Nanobody recognition of a charged loop on a bacterial esterase

Charged side chains are well solvated, and a binder that covers them must repay the water it displaces. This site on a bacterial esterase poses that problem: a loop of acidic and basic residues lies beside a small, less polar patch of β-strand. The binder is a nanobody, and residues are numbered sequentially along each chain, without antibody conventions.

Target sequence: MNLKNTLLEALGIEITENTAERCVAVMPVDRRTVQPFGYLHGGASAALAETAASVGAQHFIDQSSQACVGLEINANHLKSVKEGGTVTAVAEPVHTGRATIVYDIKIYDEKERLICVSRCTLAVITK

Starting nanobody: QVQLQESGGGLVQAGDSLRLSCAASGRTFSIKTMGWFRQAPGKEREFVAGIGTIIGSTHYADFVKGRFTISRDNVKNTVYLQMNSLKPEDTAVYYCAASSGNLEDLDNLEIWYWGQGTQVTVSS

The predicted pose of the binder on its target:
Amino acid sequence: MNLKNTLLEALGIEITENTAERCVAVMPVDRRTVQPFGYLHGGASAALAETAASVGAQHFIDQSSQACVGLEINANHLKSVKEGGTVTAVAEPVHTGRATIVYDIKIYDEKERLICVSRCTLAVITK
Amino acid sequence: QVQLQESGGGLVQAGDSLRLSCAASGRTFSIKTMGWFRQAPGKEREFVAGIGTIIGSTHYADFVKGRFTISRDNVKNTVYLQMNSLKPEDTAVYYCAASSGNLEDLDNLEIWYWGQGTQVTVSS
Repeated sequence: MNLKNTLLEALGIEITENTAERCVAVMPVDRRTVQPFGYLHGGASAALAETAASVGAQHFIDQSSQACVGLEINANHLKSVKEGGTVTAVAEPVHTGRATIVYDIKIYDEKERLICVSRCTLAVITK
Repeated sequence: QVQLQESGGGLVQAGDSLRLSCAASGRTFSIKTMGWFRQAPGKEREFVAGIGTIIGSTHYADFVKGRFTISRDNVKNTVYLQMNSLKPEDTAVYYCAASSGNLEDLDNLEIWYWGQGTQVTVSS
């Protein structure tokens, strides 16, 4: 996957596991991803969650004729994270339908504290 | 409900390496953290290293200084402590520990399940 000139590059997002059962992505908590008071921006967390879901969803489509596009994402931010270190999203499919794929995403800090819960729906479209 | 079995201890010389293993059995689904503590004669038990079971995050005591590495085999519910560049000061009984708490609860001994310990002796 070429990440040059993408939001993933801009935010420092890396995929570290990618199976049909789960997709894991990491993101730094630094000047690229913090909000004005020096804490992880909730929008950066949402971007991380959607990325992990979108990458994982590729396992459930015929990529020659189909694509996944984001339909809806929600996120509840449970703990603030001060600048420094990384956060990790673990995305797991909860529904793999013909027209929609739904992912549950949990984001953890470096001590495995749950900092965000998210759900992302992807629409399966014909190319 | 959780049983922990350590192995791999022994007598080694300063500068040598040793690998400890800890296998967890029983009701392991509630374990969020596994790790190692040690206790030298006449001293209090102290934290050495811990690893989370969700994403494999690791934490080390300051005295480790990169010499020890903790790792986990999810399939076998087994945690390893690779100890390199051993010093006489590392001589202790090493205890495997498991907890339903997160890594941030490392100092709360009331919630840890403990193994019986394995002796590590480092001669000069």

The target's strands contribute T88, V90 and Y108, and its loop runs D109, E110, K111, E112, R113. At the start, the backbone of binder residues 53 to 57, in CDR2, hydrogen-bonds to target E112, while binder E104, in CDR3, forms a salt bridge with target R113.

All structures and binding effects described here are computed, and none has been measured. Each round mutates the nanobody and compares it with the reference, the best design up to that point.

Round 1. I54→Y changes a CDR2 residue that rests against target Y108 and hydrogen-bonds to target E112 through its backbone. The mutation is predicted to weaken binding greatly. No reliable pose emerges, so the cause is uncertain, but the long, rigid ring may not fit where isoleucine does.

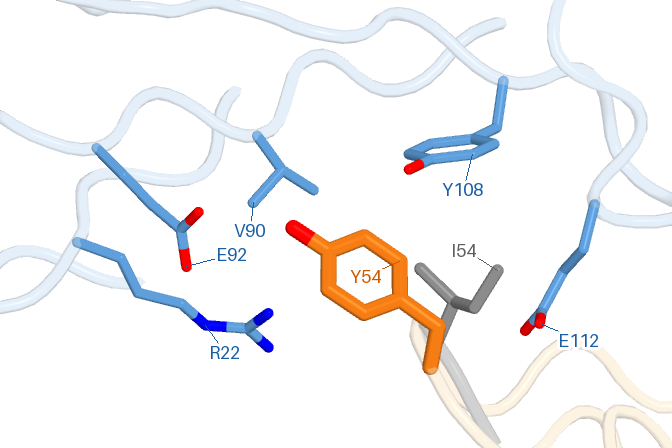
I54→Y, overlaid on the reference pose near target Y108, V90 and E112, with the old side chain gray, the new one orange and target residues blue. In every panel, a dashed line is a polar contact in that particular model; the text counts only contacts that most of the models share.

Round 2. G52→F + G56→S replaces two CDR2 glycines: G52 grazes target E112, and the backbone of G56 hydrogen-bonds to it. The variant is predicted to bind far more weakly and cannot be placed with confidence. Glycine permits tight spaces and unusual backbone angles, so either new side chain could distort the loop.

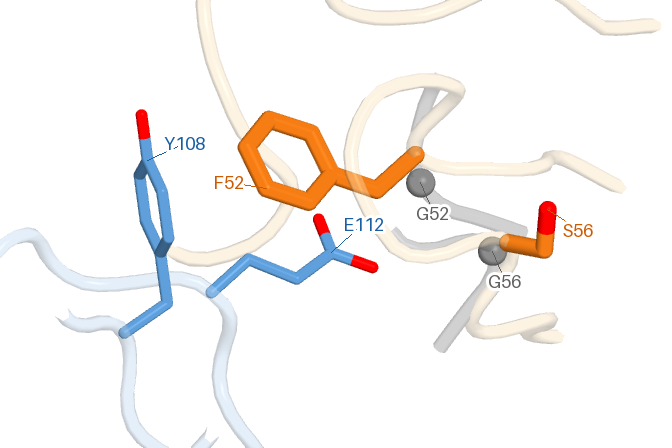
G52→F + G56→S, with target Y108 and E112.

Round 3. G52→Q + S57→N pairs another change to the glycine beside target E112 with one to S57, which contacts E112 and hydrogen-bonds to the backbone of target E110. Predicted binding is again much weaker, with no dependable pose. Crowding at position 52 is plausible, although the two mutations are not separated here.

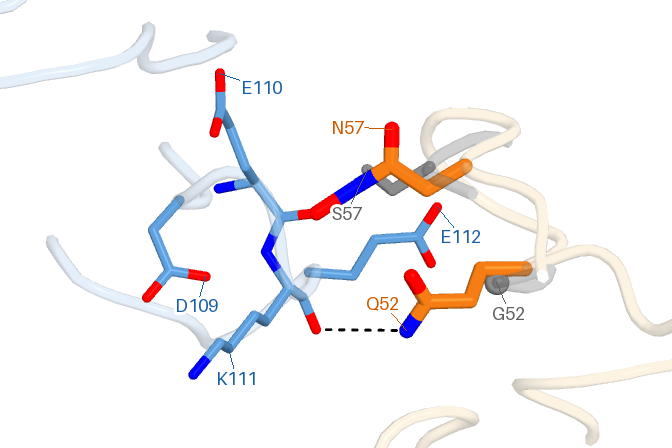
G52→Q + S57→N, with target residues D109 to E112.

Round 4. N102→T alters a CDR3 residue that only brushes target K111, E112 and R113. Predicted binding is essentially unchanged. The threonine settles against R113, but this contact apparently adds little by itself, and the starting design remains the reference.

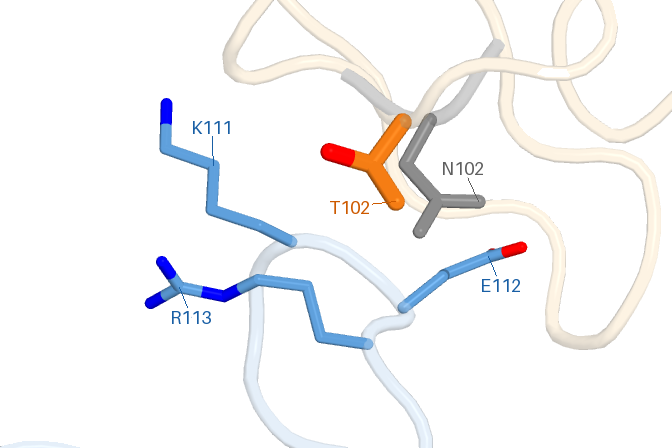
N102→T, with target K111, E112 and R113.

Round 5. I55→L + N102→T combines that threonine with a change to I55, which lies against target T88, Y108 and E112. The pair is predicted to bind about as tightly as the reference. Leucine keeps the same partners and T102 again meets target R113, while binder S57 loses its hydrogen bond to the target E110 backbone. Small gains and losses may cancel.

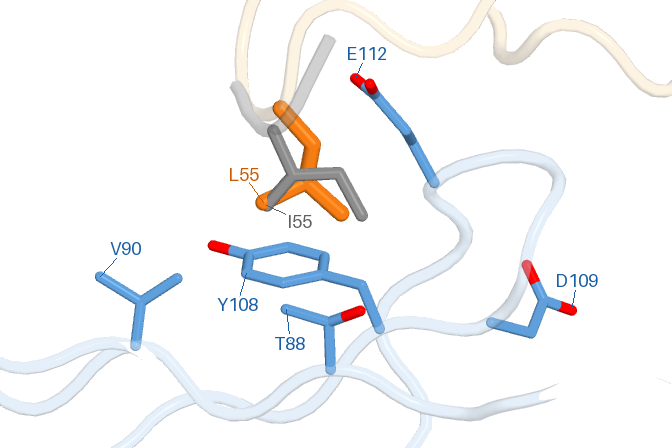
I55→L, with target T88, V90, Y108 and E112.

Round 6. I55→L + S57→N changes the residue covering target T88 and Y108 together with the one bonded to the target E110 backbone. There is no appreciable predicted change in binding. Both new residues preserve the old contacts, and binder E104 now also touches target K111. Because asparagine is tolerated here, G52→Q becomes the likelier cause of the loss in round 3.

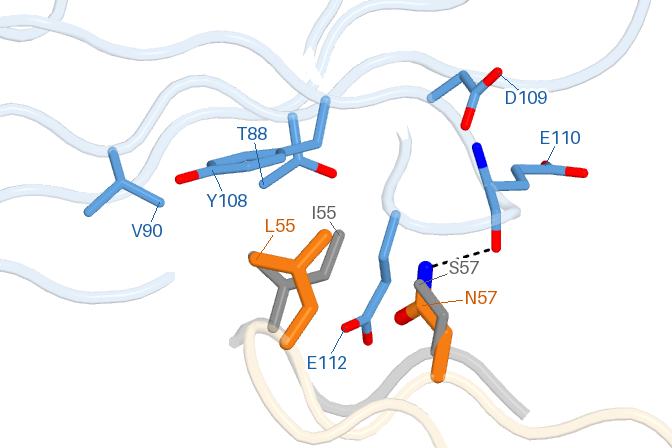
I55→L + S57→N, with target T88, Y108, E110 and E112.

Round 7. I55→L + S57→N + N102→T brings together the mutations at the strand patch, the target E110 backbone and the edge of target R113. The combination is predicted to strengthen binding and becomes the reference. L55 and N57 retain their predecessors' contacts, and T102 lies against R113. Since neither pair tested helps, the three may work cooperatively, though the contacts do not show how.

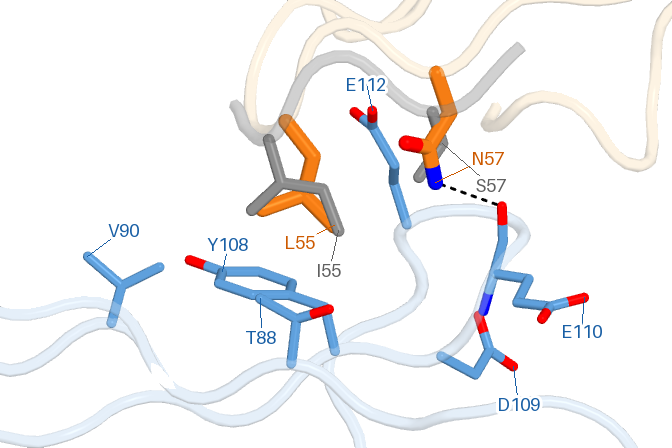
I55→L + S57→N, with target T88, Y108, E110 and E112.

Round 8. I54→L substitutes an isomer for the isoleucine against target Y108. The variant is predicted to bind more weakly, so I54 stays. Leucine still touches Y108 and keeps the backbone bond to target E112, leaving no lost contact to explain the result. Taken with round 1, this suggests that the position prefers isoleucine's compact, β-branched shape.

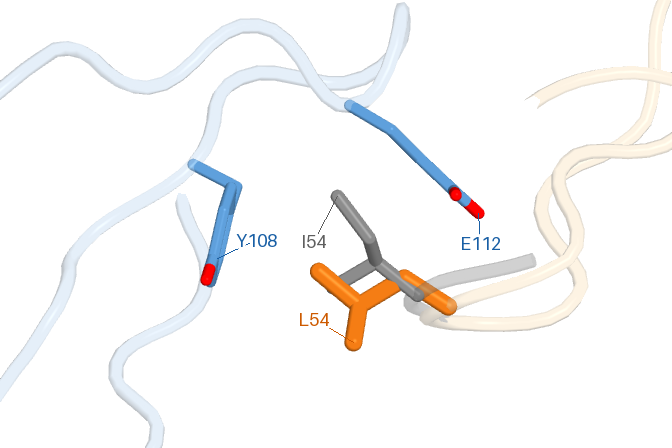
I54→L, with target Y108 and E112.

Round 9. G52→D + G56→I alters both glycines that border target E112, the first in glancing contact and the second hydrogen-bonded through its backbone. These mutations are predicted to weaken binding severely, and no trustworthy pose is found. Aspartate could repel E112, and isoleucine could strain the turn. Crowding would also account for rounds 2 and 3, though neither glycine has been changed alone.

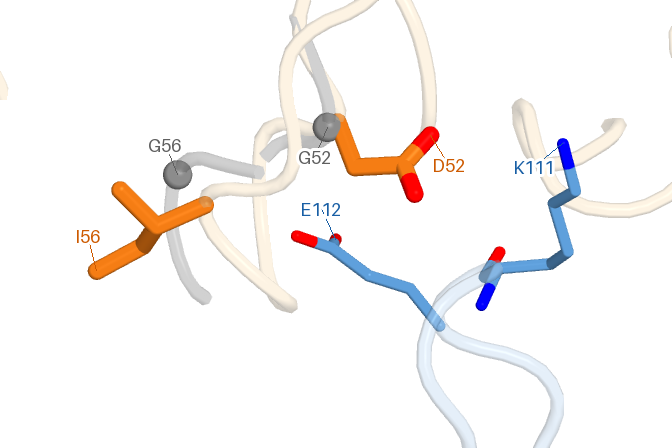
G52→D + G56→I, overlaid on the reference pose beside target K111 and E112.

Round 10. F29→D + S100→E puts acidic side chains in CDR1 and CDR3, at positions with no persistent contact with the target. The variant is predicted to bind more tightly, and both mutations are carried forward. Neither new residue engages the target, but binder T102 and L103 now press against target E112. An indirect adjustment of CDR3 is plausible, and it cannot be assigned to either mutation alone.

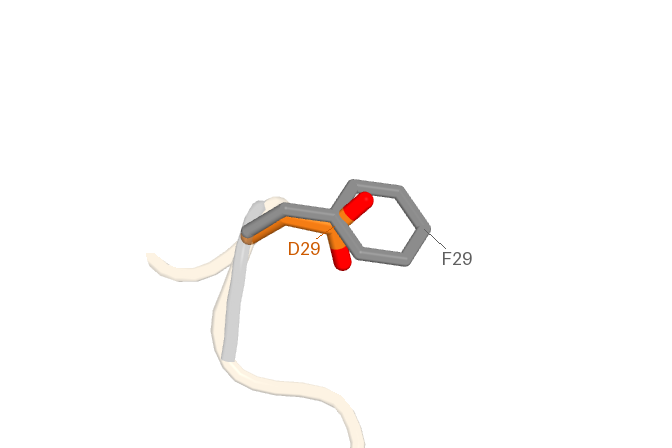
F29→D, with no target residue near enough to be drawn.

Round 11. Binder I111→L changes a CDR3 residue that makes no lasting contact with the esterase. It is predicted to weaken binding and is not kept. Leucine also stays clear of the target, yet binder L103 loses its contact with target E112. The isoleucine may support the CDR3 conformation that presents L103.

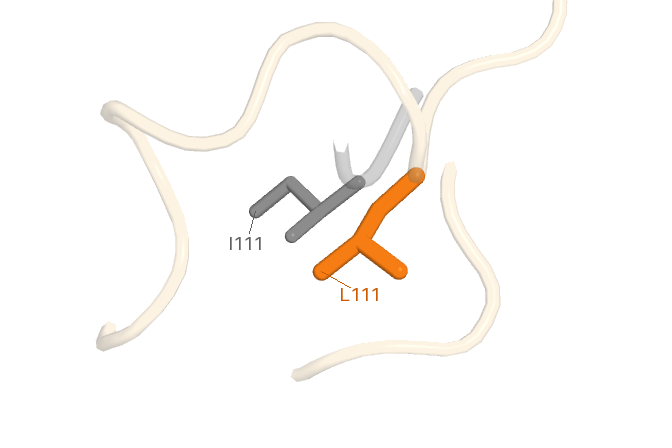
Binder I111→L, with no target residue within drawing range.

Round 12. T53→R + L55→I changes a residue whose backbone bonds to target E112 and restores isoleucine against target T88 and Y108. Much weaker binding is predicted. Both positions keep their contacts, but binder L103 leaves E112, and binder R72 comes close to target R22. Repulsion between those arginines may contribute, perhaps because the bulky R53 shifts the nanobody.

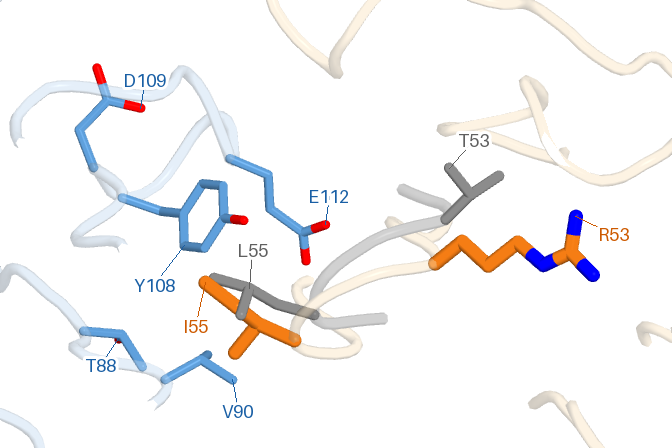
T53→R + L55→I, with target T88, V90, Y108 and E112.

Round 13. L55→I alone tests the leucine that touches target T88, Y108 and E112. The reversion is predicted to weaken binding, though less than the pair in round 12, which implicates R53 in that larger loss. Isoleucine keeps the same partners, and the binder I54 backbone gains a hydrogen bond to target R22, but binder L103 again leaves E112. In this background, leucine seems to let both loops seat together better.

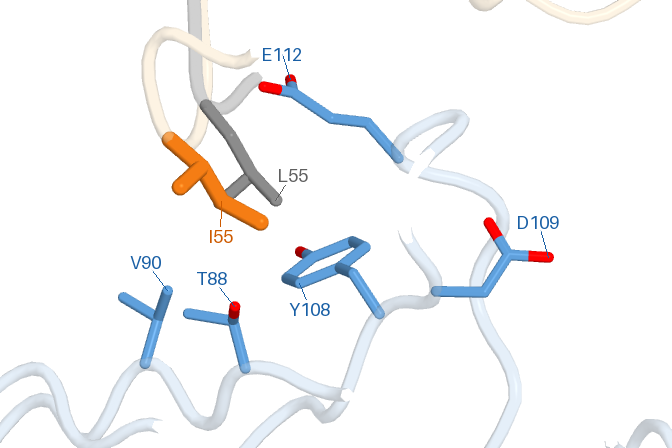
L55→I, with target T88, V90, Y108 and E112.

Round 14. T102→W replaces a threonine that, in the current reference, hydrogen-bonds to the target K111 backbone and contacts target E112 and R113. The variant is predicted to bind far more weakly. Tryptophan still touches E112 and R113, and binder E104 reaches K111, but the hydrogen bond and the contact of binder L103 with E112 disappear. The indole probably holds CDR3 out of position.

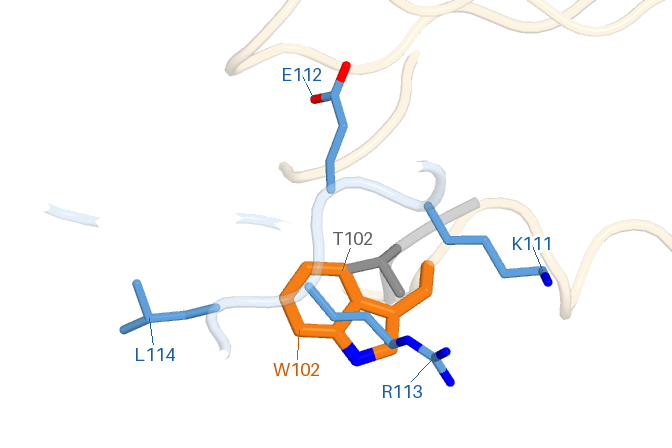
T102→W, with target K111, E112, R113 and L114.

Round 15. G101→R adds a long, basic side chain at a CDR3 position that does not consistently touch the target. The mutation is predicted to strengthen binding and joins the reference. Arginine forms no stable contact either, so the interface does not explain the gain. It might restrict the loop's flexibility or improve its charge balance near the acidic target residues.

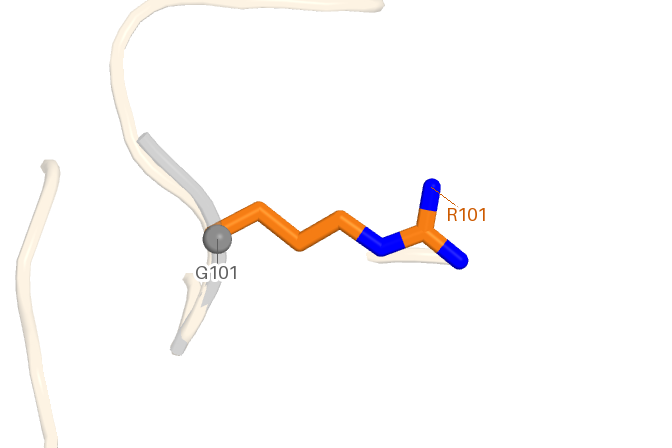
G101→R, with no target residue close enough to appear.

Round 16. L55→I + N57→S restores the starting residues against the strand patch and the target E110 backbone. This variant is predicted to bind more weakly and is set aside. The contacts persist, and serine even adds a hydrogen bond to target E112, so an extra bond is no guarantee of a gain. L55→I was unfavorable alone in round 13, which leaves the contribution of position 57 unresolved.

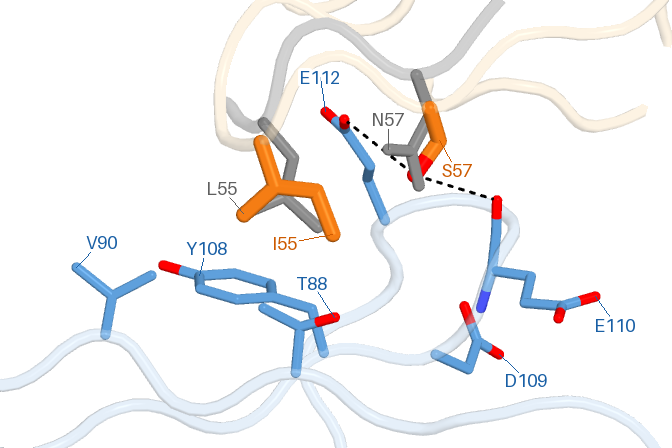
L55→I + N57→S, with target T88, Y108, E110 and E112.

Round 17. I54→R + T102→Y replaces the isoleucine touching target Y108 and E112 and the threonine bonded to the target K111 backbone. Together they are predicted to weaken binding greatly. Arginine keeps Y108 and the backbone bond to E112 but no longer nestles against that glutamate. Tyrosine touches E112 and target R113 without bonding to K111, which binder E104 now contacts. Either mutation could be responsible, since larger side chains have fared poorly at both positions.

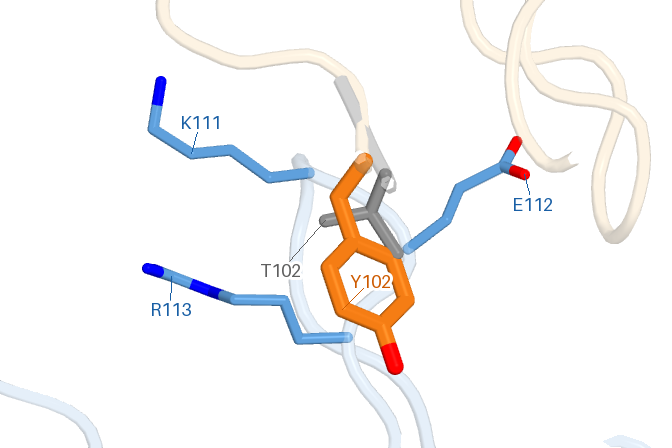
T102→Y, with target K111, E112 and R113.

The best design is the reference from round 15, carrying F29→D + I55→L + S57→N + S100→E + G101→R + N102→T. It is predicted to bind far more tightly than the starting nanobody, with a confidently modelled interface.

Final nanobody: QVQLQESGGGLVQAGDSLRLSCAASGRTDSIKTMGWFRQAPGKEREFVAGIGTILGNTHYADFVKGRFTISRDNVKNTVYLQMNSLKPEDTAVYYCAASERTLEDLDNLEIWYWGQGTQVTVSS

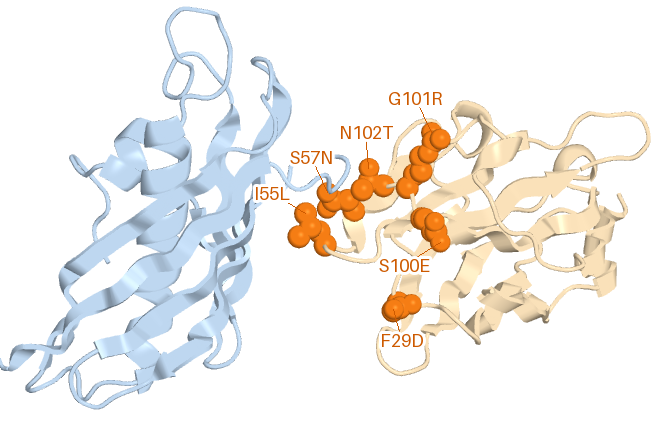
The final complex, with the target pale blue, the binder pale orange and the side chains that differ from the start as orange spheres.

The predictions favor a binder that cradles target E112 with the CDR2 backbone from positions 53 to 57, keeping threonine at 53 and glycine at 52 and 56. The strand patch calls for aliphatic side chains of particular shapes: isoleucine at binder 54 against target Y108, and leucine at 55 against target T88 and Y108. A small polar residue at 57, asparagine in the best design, bonds to the target E110 backbone.

In CDR3, the favored arrangement has threonine at 102 bonding to the target K111 backbone, L103 bonding main chain to main chain with K111 while covering E112, and E104 pairing with target R113. Outside the interface, the models prefer binder D29 and E100 as a pair, along with R101 and I111, probably through indirect effects. They disfavor large side chains at binder 53, 54 and 102, replacement of the glycines at 52 and 56, and changes that draw L103 away from target E112.